# A minibinder against a bacterial NIPSNAP protein

The surface covered by the binder, on a bacterial NIPSNAP family protein, consisted of an exposed β-strand, the loop leading into it and neighbouring helices bearing both hydrophobic and charged side chains.

Target sequence: MKTSDFAPIYPVNGDVPADGTPEFMRKNKMVFDFRVYTFKPGGIPAYMAAAGEVAVPIRKRHGIKLAGWYYGDVGELNQVTHIWAYEDLKHLKEGKEAVAADPEWTGNYIPRVRGLLVAQNTYLMNTAEFGPVPE

Starting binder, 80 residues: ELKILVTVNLAAWHSSPYYYEYVIEELKDQAEDYPDYEVTFEVKFSDGTEKELTIIASNPEDKKAFKKFLKELREYLKKQ

The predicted pose of the binder on its target:
């Protein structure tokens, strides 16, 4: 068997649907924005308060679902992992634009959290079919 | 200083227009959130390639450098 006969199980250059989602991703349902943030020492309590009081409600009113929110206990200290689910790539683009344009984002959330962060690592992820999907 | 890392983990999909536009828009959104910080953007690819730029987004010359970086990144992503 030649390696040239080994094709990916996903389309590599197919038609893009009107909502921007490749056909194979529709079968996987949602797309996941996986975010790992590192904070200055002592920054997590203030960040978590701002996130829960302001950022989470903002995202939820734009249809963005919280898939998980975790802060470090053992391992890398001062680290938060939070995961957001979108219906598709079109919703991800439009949802992020809506969040950025929300007056509470720039007027309330960002002022409360600026200066707490050292690093942000982001990943666009798919979930396995057996993986949980947020309500 | 703030470090923003974006990891692109599905190399076969990089040829899709909406994948490479997604990557570009993610970087633009992060720059808008932290305009007065020195921010390092790093994009890592599954083949080991890395691309990096450090800016203060509110600085006009850095804005020009960022636009050029995004344009070159888009061209690179299209070829994948």
């Amino acid at each position: 068997m030649k390696t040239s006969d080994f094709a990916p199980i996903y389309p590599v250059n197919g038609d893009v649907p009107a909502d921007g989602t490749p056909e194979f991703m529709r079968k996987n349902k949602m797309v996941f924005d996986f975010r790992v943030y590192t904070f200055k020492p002592g920054g997590i309590p203030a960040y978590m308060a701002a996130a829960g009081e302001v950022a989470v409600p903002i995202r939820k009113r734009h249809g963005i679902k919280l898939a998980g929110w975790y802060y470090g206990d053992v391992g890398e200290l001062n680290q938060v992992t939070h995961i957001w689910a979108y219906e598709d790539l079109k919703h991800l683009k439009e949802g992020k634009e809506a969040v950025a344009a929300d007056p509470e984002w720039t007027g309330n959330y960002i002022p409360r959290v600026r200066g707490l962060l050292v690093a942000q690592n982001t990943y666009l992820m798919n979930t396995a079919e057996f993986g949980p999907v947020p309500e | 200083e703030l470090k923003i890392l974006v990891t692109v983990n599905l190399a076969a999909w990089h040829s899709s227009p909406y994948y490479y536009e997604y990557v570009i828009e993610e970087l633009k959104d992060q720059a808008e959130d932290y305009p007065d910080y020195e921010v390092t953007f790093e994009v890592k690819f599954s083949d080991g390639t890395e691309k990096e730029l450090t800016i203060i987004a509110s600085n006009p010359e850095d804005k020009k450098a960022f636009k050029k970086f995004l344009k070159e990144l888009r061209e690179y992503l299209k070829k994948q």

The binder's first strand paired with the target strand from Val118 to Thr122, while its first helix lay across target Leu89, Leu92, Lys96 and Trp105. All structures and changes in binding were computed, and none was measured in the laboratory. Each variant was built on and compared with the best design so far, called the template.

## 1. Tyr18 to Ile

Once Tyr18 was changed to Ile, binding was expected to stay level with the template. Both side chains rested against target Leu89 from the binder's first helix, suggesting that this contact needed no aromatic ring. Tyr18 was retained.

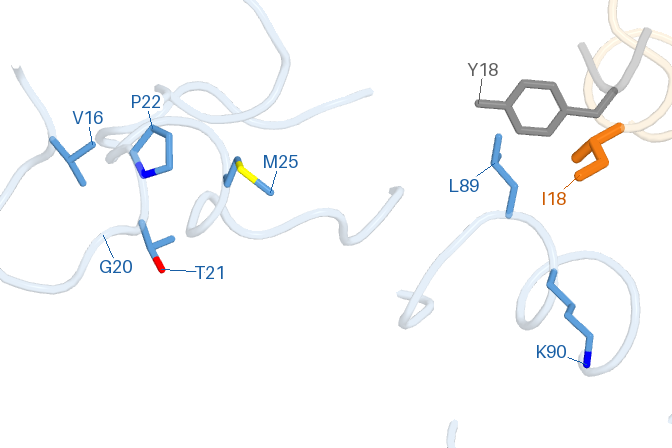
Tyr18 to Ile near target Met25 and Leu89, with the old side chain gray, the new one orange and target residues blue. Dashes in these pictures mark polar contacts in a single prediction; the discussion ignores those that don't recur across predictions.

## 2. Asn9 to Arg and Asp33 to Pro

The predicted verdict on Asn9 to Arg with Asp33 to Pro was greatly reduced binding. Binder Asn9, in the first strand, had lacked a steady partner, while binder Asp33, in the helix, had hydrogen-bonded to target Trp105 and touched Ile110. The variant could not be placed reliably and was dropped. Proline may have disrupted the helix, but its effect could not be separated from arginine's.

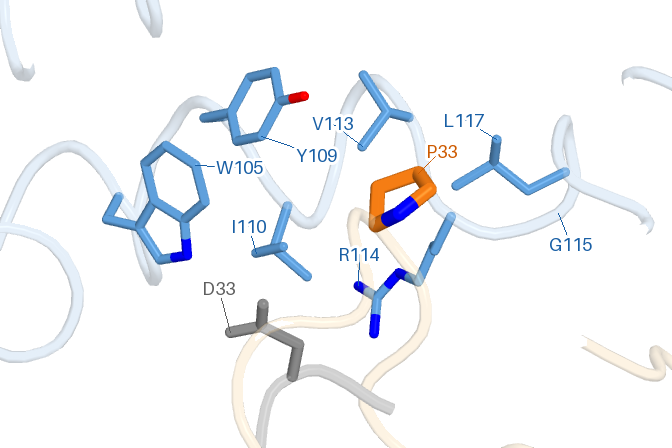
Asp33 to Pro near target Trp105 and Ile110, with the variant laid onto the earlier pose.

## 3. Glu25 to Asp

When the binder acquired Glu25 to Asp, the complex was predicted to be more stable. On the binder helix, Glu25 had sat near the like charge of target Glu97. The shorter aspartate still had that neighbour but formed a salt bridge with target Lys93, which probably explained the gain. This variant became the template.

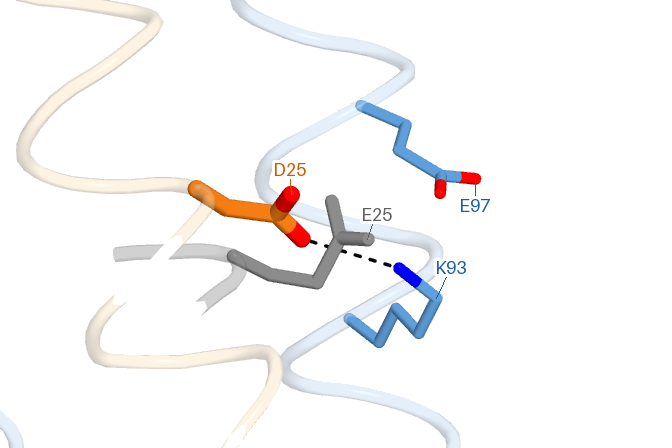
Glu25 to Asp beside target Lys93 and Glu97.

## 4. Lys3 to Thr

In the case of Lys3 to Thr, predicted affinity stayed put. This strand position lost its packing against target Ala119 but kept backbone hydrogen bonds to Val118 and Gln120, which either residue could supply. The template kept Lys3.

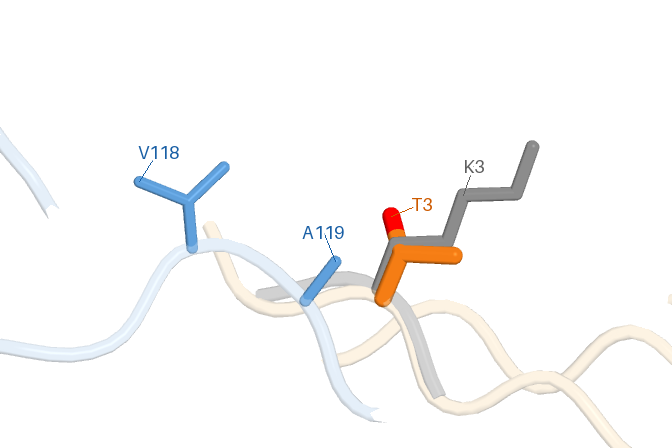
Lys3 to Thr beside target Val118 and Ala119.

## 5. Asn9 to His

With Asn9 to His, the modelled complex seemed far more tightly bound. Where asparagine had made no steady contact, histidine hydrogen-bonded to target Asn121, lay against Asn121 and Tyr123, and paired its backbone with Thr122. Its ring, both flat and polar, appeared well suited to an amide and an aromatic neighbour.

The binder also shifted along the target strand. Binder Leu2 left target residues 117 to 119, binder Ile4 met target Val118, and binder Leu5 and Thr7 gained backbone bonds to target Val118 and Gln120, respectively. His9 was carried forward.

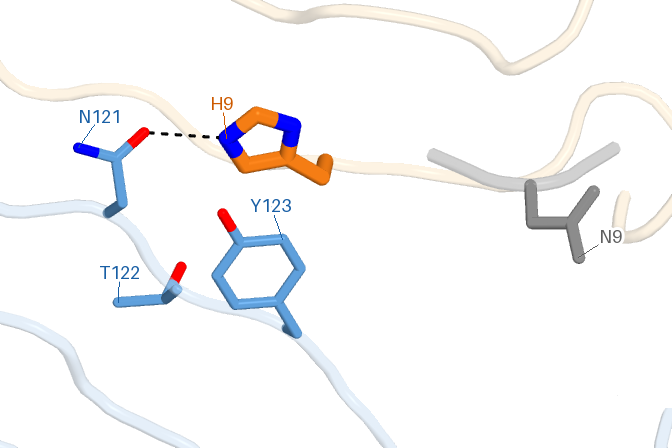
Asn9 to His beside target Asn121, Thr122 and Tyr123, with the old binder laid onto the new pose.

## 6. Tyr19 to Phe

Once Tyr19 was changed to Phe, binding was expected to match the template's. This helix residue gave up its contact with target Leu124 and only grazed Leu89. Binder Tyr22 lost hydrogen bonds to target Asp33 and Thr122, while binder Glu21 met target Lys93, perhaps in compensation. Tyr19 stayed.

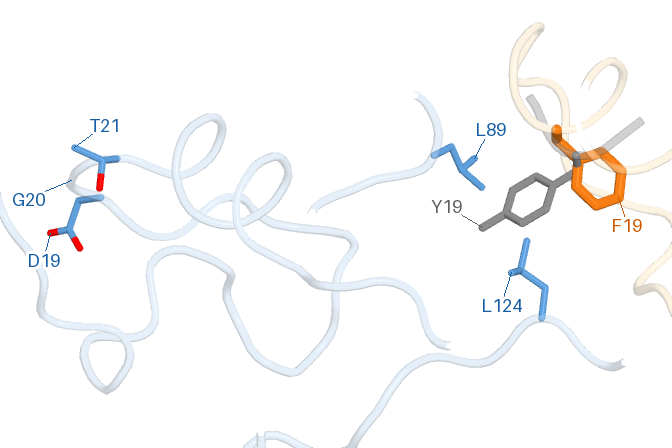
Tyr19 to Phe near target Leu89 and Leu124.

## 7. Thr7 to Pro and Gln80 to Asn

The computed verdict on Thr7 to Pro with Gln80 to Asn was much weaker binding. Binder Thr7 had made backbone bonds to target Gln120 and Thr122, whereas proline merely leaned on Tyr123. The pose shifted, restoring the starting contacts of binder Leu2 and breaking the bond from His9 to target Asn121. The binder's terminal residue 80 had no steady contact in either form, making proline the likelier cause. Neither substitution was kept.

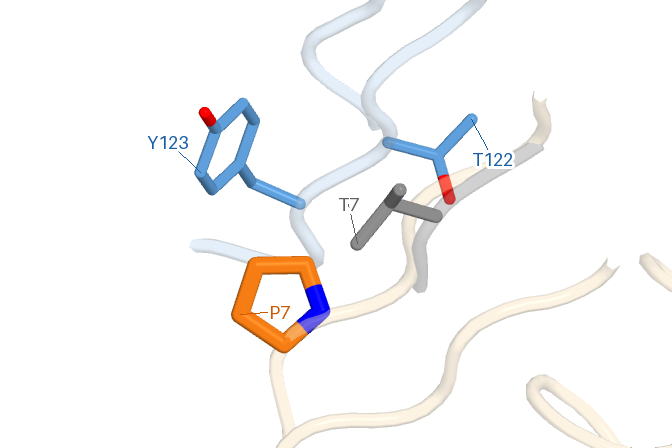
Thr7 to Pro beside target Thr122 and Tyr123, with the old binder laid onto the new pose.

## 8. Trp13 to Tyr

When the binder acquired Trp13 to Tyr, the complex was predicted to be about as stable as before. This loop tryptophan had only brushed target Pro11, so there was apparently little to lose when tyrosine found no steady partner. Binder Tyr22 also lost its bond to target Asp33, without evident cost. The template was unchanged.

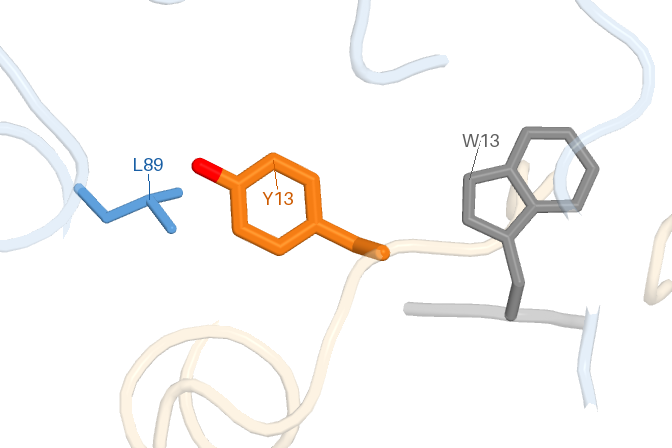
Trp13 to Tyr with target Leu89, the old binder laid onto the new pose.

## 9. Tyr19 to Arg and Tyr37 to Glu

In the case of Tyr19 to Arg with Tyr37 to Glu, predicted affinity decreased. Binder residue 19 moved from target Leu124 to Leu89. In the loop after the binder helix, Tyr37 had hydrogen-bonded to the backbone of target Gly115, which glutamate scarcely reached. The strand pairing also slipped toward its starting arrangement. Either lost tyrosine could have been responsible, and the template kept both.

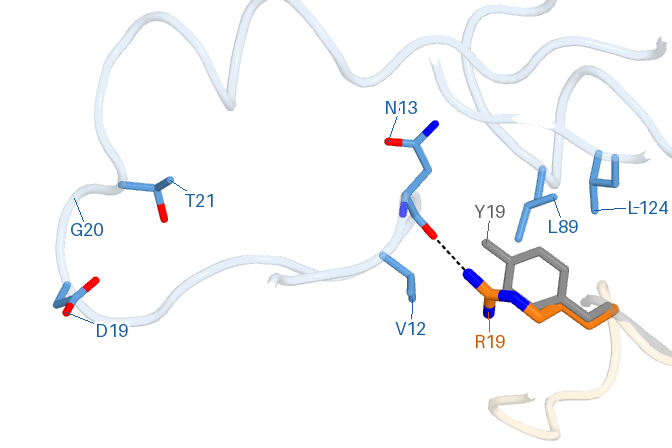
Tyr19 to Arg near target Asp19, Leu89 and Leu124.

## 10. Ile4 to Asp and Tyr22 to Met

With Ile4 to Asp and Tyr22 to Met, the modelled complex seemed far more loosely bound. On the binder strand, Ile4 had nestled against target Leu117 and Val118, a hydrophobic patch that the charged aspartate hardly touched. On the binder helix, Met22 preserved packing with target Leu92 and Leu124 and added Leu89, but could not replace tyrosine's hydrogen bonds to target Asp33 and Thr122. The pose moved, and binder His9 lost its hold on target Asn121 and Thr122. Both substitutions may have contributed, and both were discarded.

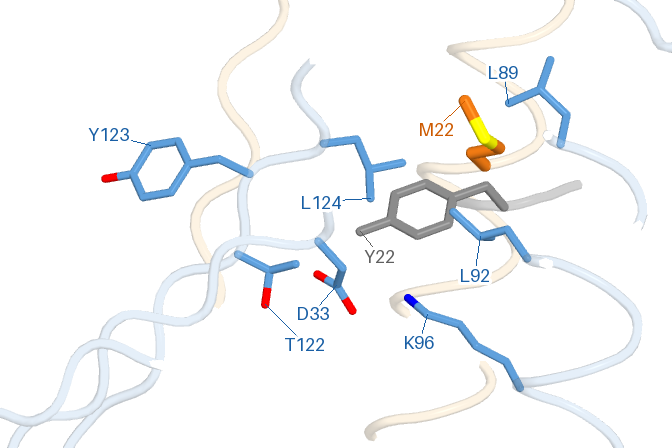
Tyr22 to Met among target Asp33, Leu92, Thr122 and Leu124.

## 11. Asp25 to Tyr and Gln30 to Glu

Once Asp25 was changed to Tyr and Gln30 to Glu, binding was expected to fall below the template's. On the binder helix, Tyr25 replaced the salt bridge to target Lys93 with simple packing. Binder Glu30 kept a hydrogen bond to target Gln120 and gained a salt bridge to Arg35, but the shifted pose brought binder Glu26 near target Asp33. That repulsion and the lost bridge plausibly outweighed the new one. The variant was set aside.

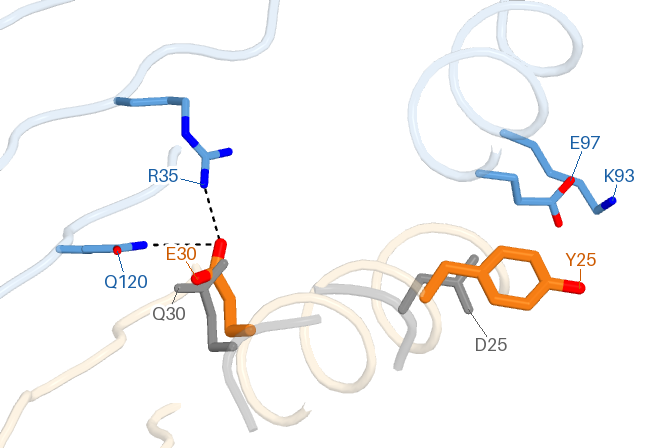
Gln30 to Glu and Asp25 to Tyr with target Arg35, Lys93, Glu97 and Gln120.

## 12. Tyr37 to His

The predicted verdict on Tyr37 to His was sharply reduced binding. The loop's hydrogen bond to the backbone of target Gly115 disappeared, and the shorter histidine found no lasting contact. Binder Leu5 and Thr7 lost their respective backbone bonds to target Val118 and Gln120, and binder Lys3 paired with Val118 again. Tyrosine's reach therefore seemed to help hold the whole pose, and Tyr37 was retained.

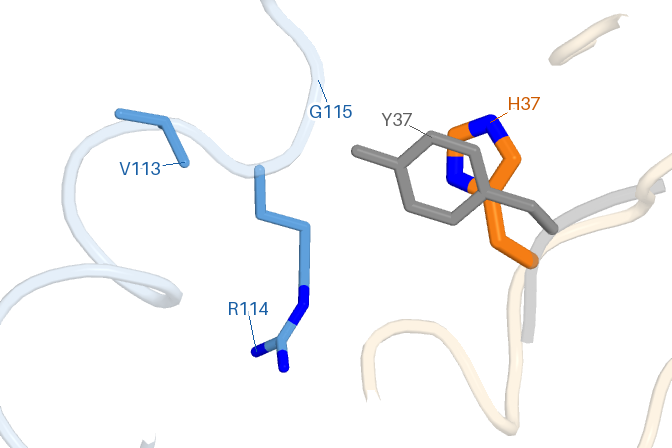
Tyr37 to His near target Val113, Arg114 and Gly115.

## 13. Thr7 to Pro and Tyr34 to Phe

When the binder acquired Thr7 to Pro and Tyr34 to Phe, the complex was predicted to be far less stable. In the binder loop, Phe34 settled against target Arg114 and Leu117, where tyrosine had only skimmed Leu117 and Gln120. Position 7, however, again lost its backbone bonds as the strand slipped. The added packing apparently could not make up for this, and the pair was dropped.

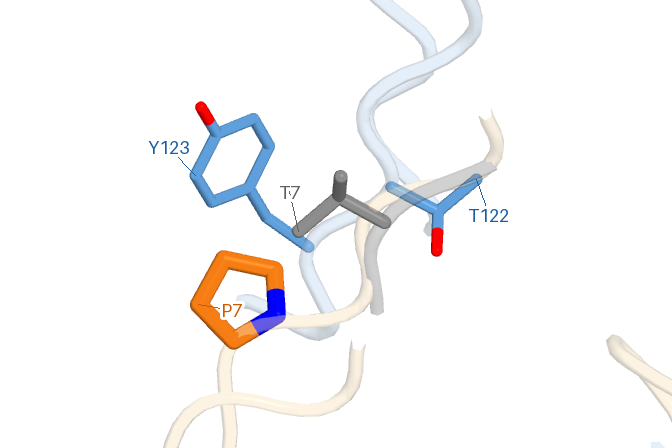
Thr7 to Pro near target Thr122 and Tyr123, with the old binder superimposed on the new pose.

## 14. Tyr18 to Glu

In the case of Tyr18 to Glu, predicted affinity held steady. Glutamate still touched target Leu89, although binder Tyr22 lost its bond to target Thr122. As isoleucine had suggested, quite different side chains seemed able to supply the Leu89 contact. Tyr18 remained.

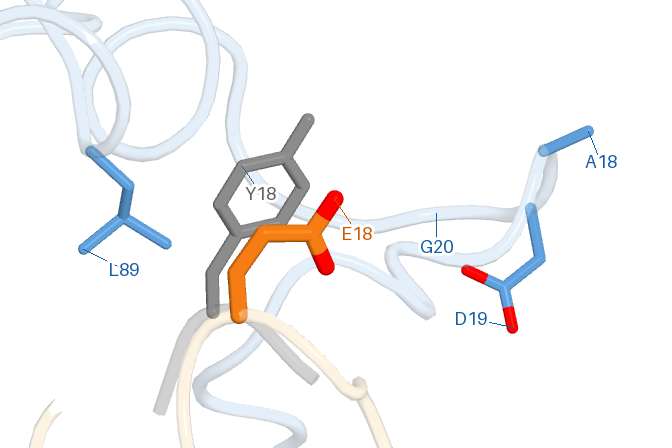
Tyr18 to Glu near target Asp19 and Leu89.

## 15. Leu5 to Lys and Asp29 to His

With Leu5 to Lys and Asp29 to His, the modelled complex seemed more tightly bound. On the binder strand, Lys5 kept the backbone bonds to target Val118 and Gln120 but lost leucine's packing with Ala119. On the binder helix, His29 reached target Glu97, whereas Asp29 had had no steady partner. Adding a contact and removing a negative charge near that glutamate may have helped, but neither substitution was tested alone. Both entered the template.

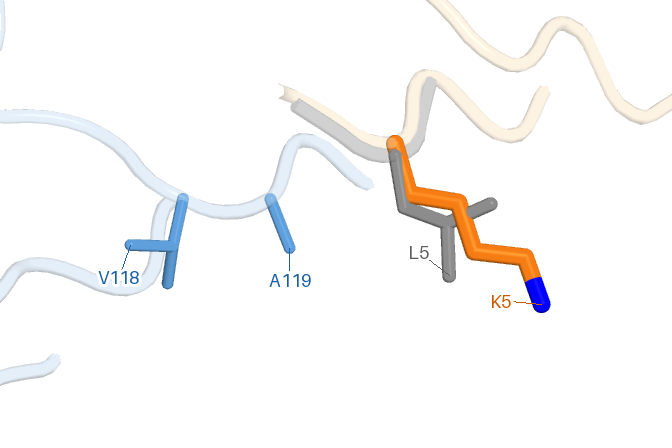
Leu5 to Lys beside target Val118 and Ala119.

## 16. Thr7 to Gln and Tyr18 to Thr

Once Thr7 was changed to Gln and Tyr18 to Thr, binding was expected to decrease. Binder Gln7 preserved the strand pairing and even added a hydrogen bond to target Asn121. Binder Thr18 still touched target Leu89 but lost the hydrogen bond and packing that Tyr18 made with target Asp19 in this template. That loss may have mattered, although position 18 had been tolerant earlier, and the contacts did not settle the cause. Neither substitution was adopted.

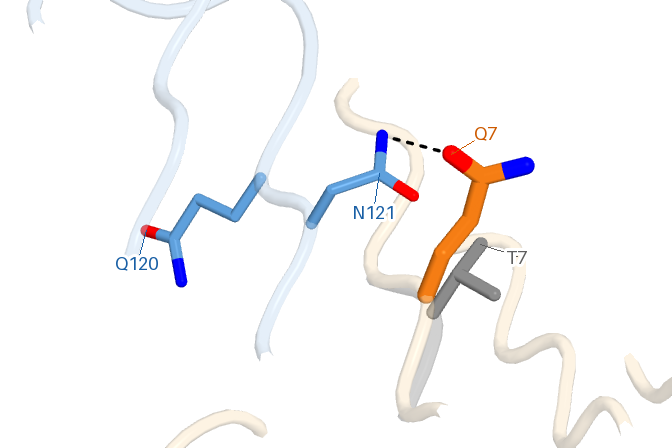
Thr7 to Gln beside target Gln120 and Asn121.

## 17. Thr7 to Pro

The computed verdict on Thr7 to Pro alone was greatly reduced binding. Backbone bonds to target Gln120 and Thr122 gave way to a contact with Tyr123, and in the shifted pose binder His9 lost its bonds to target Asn121 and Thr122. Proline was thus sufficient for a large predicted loss, presumably because it lacks an amide hydrogen and fits poorly in a paired strand. Thr7 stayed.

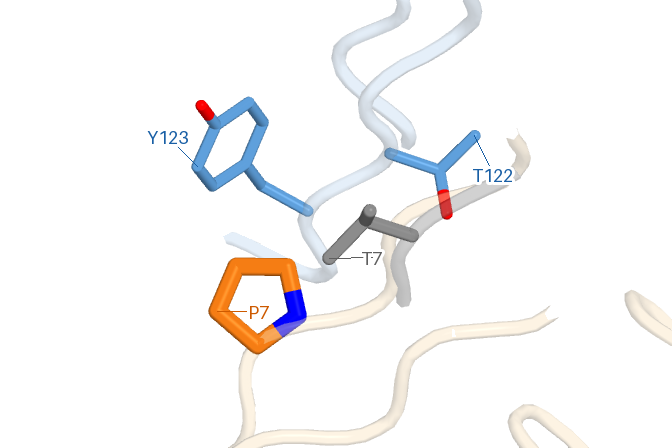
Thr7 to Pro with target Thr122 and Tyr123, the old binder overlaid on the new pose.

## 18. Asp33 to Met

When the binder acquired Asp33 to Met, the complex was predicted to be about as stable as before. This helix position traded its hydrogen bond to target Trp105 for packing against the same residue and stayed in touch with Ile110. The polar and hydrophobic options seemed roughly equivalent, and binder Asp33 was kept.

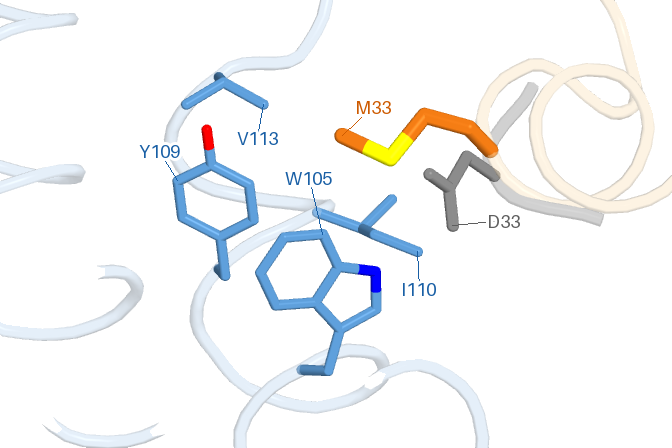
Asp33 to Met near target Trp105 and Ile110.

## 19. Leu2 to Met and Tyr19 to Leu

In the case of Leu2 to Met with Tyr19 to Leu, predicted affinity fell. On the binder strand, Met2 lost leucine's contact with target Arg114. Binder Tyr19 had lain against target Met25 and Leu124, whereas the smaller leucine only grazed Leu89 and Leu124. The pose shifted, bringing new contacts to target Arg114 but breaking its salt bridge with binder Asp36. Lost packing at either position could have explained the result, and the variant was not kept.

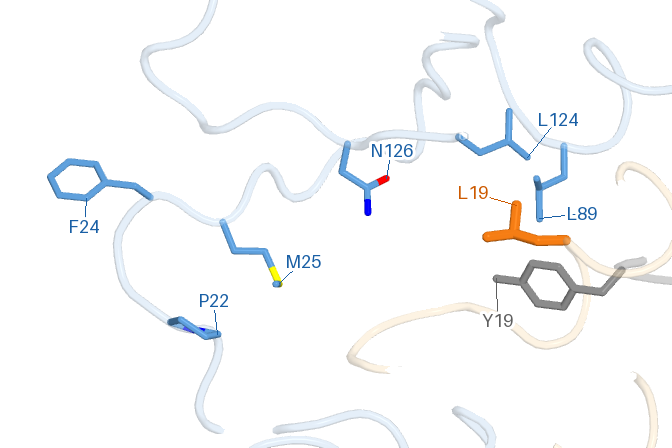
Tyr19 to Leu near target Met25, Leu89 and Leu124.

## The best design and what the target wanted

The best design was variant 15, which carried Leu5 to Lys, Asn9 to His, Glu25 to Asp and Asp29 to His. It was predicted to bind far better than the starting design, with a confidently modelled interface.

Final sequence: ELKIKVTVHLAAWHSSPYYYEYVIDELKHQAEDYPDYEVTFEVKFSDGTEKELTIIASNPEDKKAFKKFLKELREYLKKQ

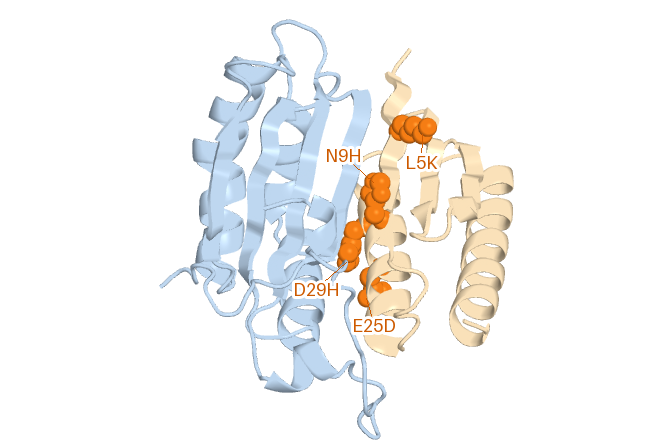
The final complex, with the target pale blue, the binder pale orange and side chains that differ from the start as orange spheres.

The predictions favored a binder strand paired through positions 5 and 7 with the backbone of target Val118, Gln120 and Thr122. The clearest side-chain preferences were histidine at binder position 9, against target Asn121 and Tyr123, and tyrosine at 37, reaching target Gly115. A short acidic residue at 25, facing target Lys93, was also favored.

Evidence from paired substitutions was less certain, but supported a hydrophobic residue at binder position 4, an aromatic ring at 19, tyrosine at 22, and lysine at 5 together with histidine at 29. Binder positions 3, 13, 18 and 33 tolerated the single substitutions tried. The predictions argued most firmly against proline at 7 and histidine at 37, and more tentatively against proline in the helix, a charge facing target Leu117 and Val118, and giving up the salt bridge to target Lys93.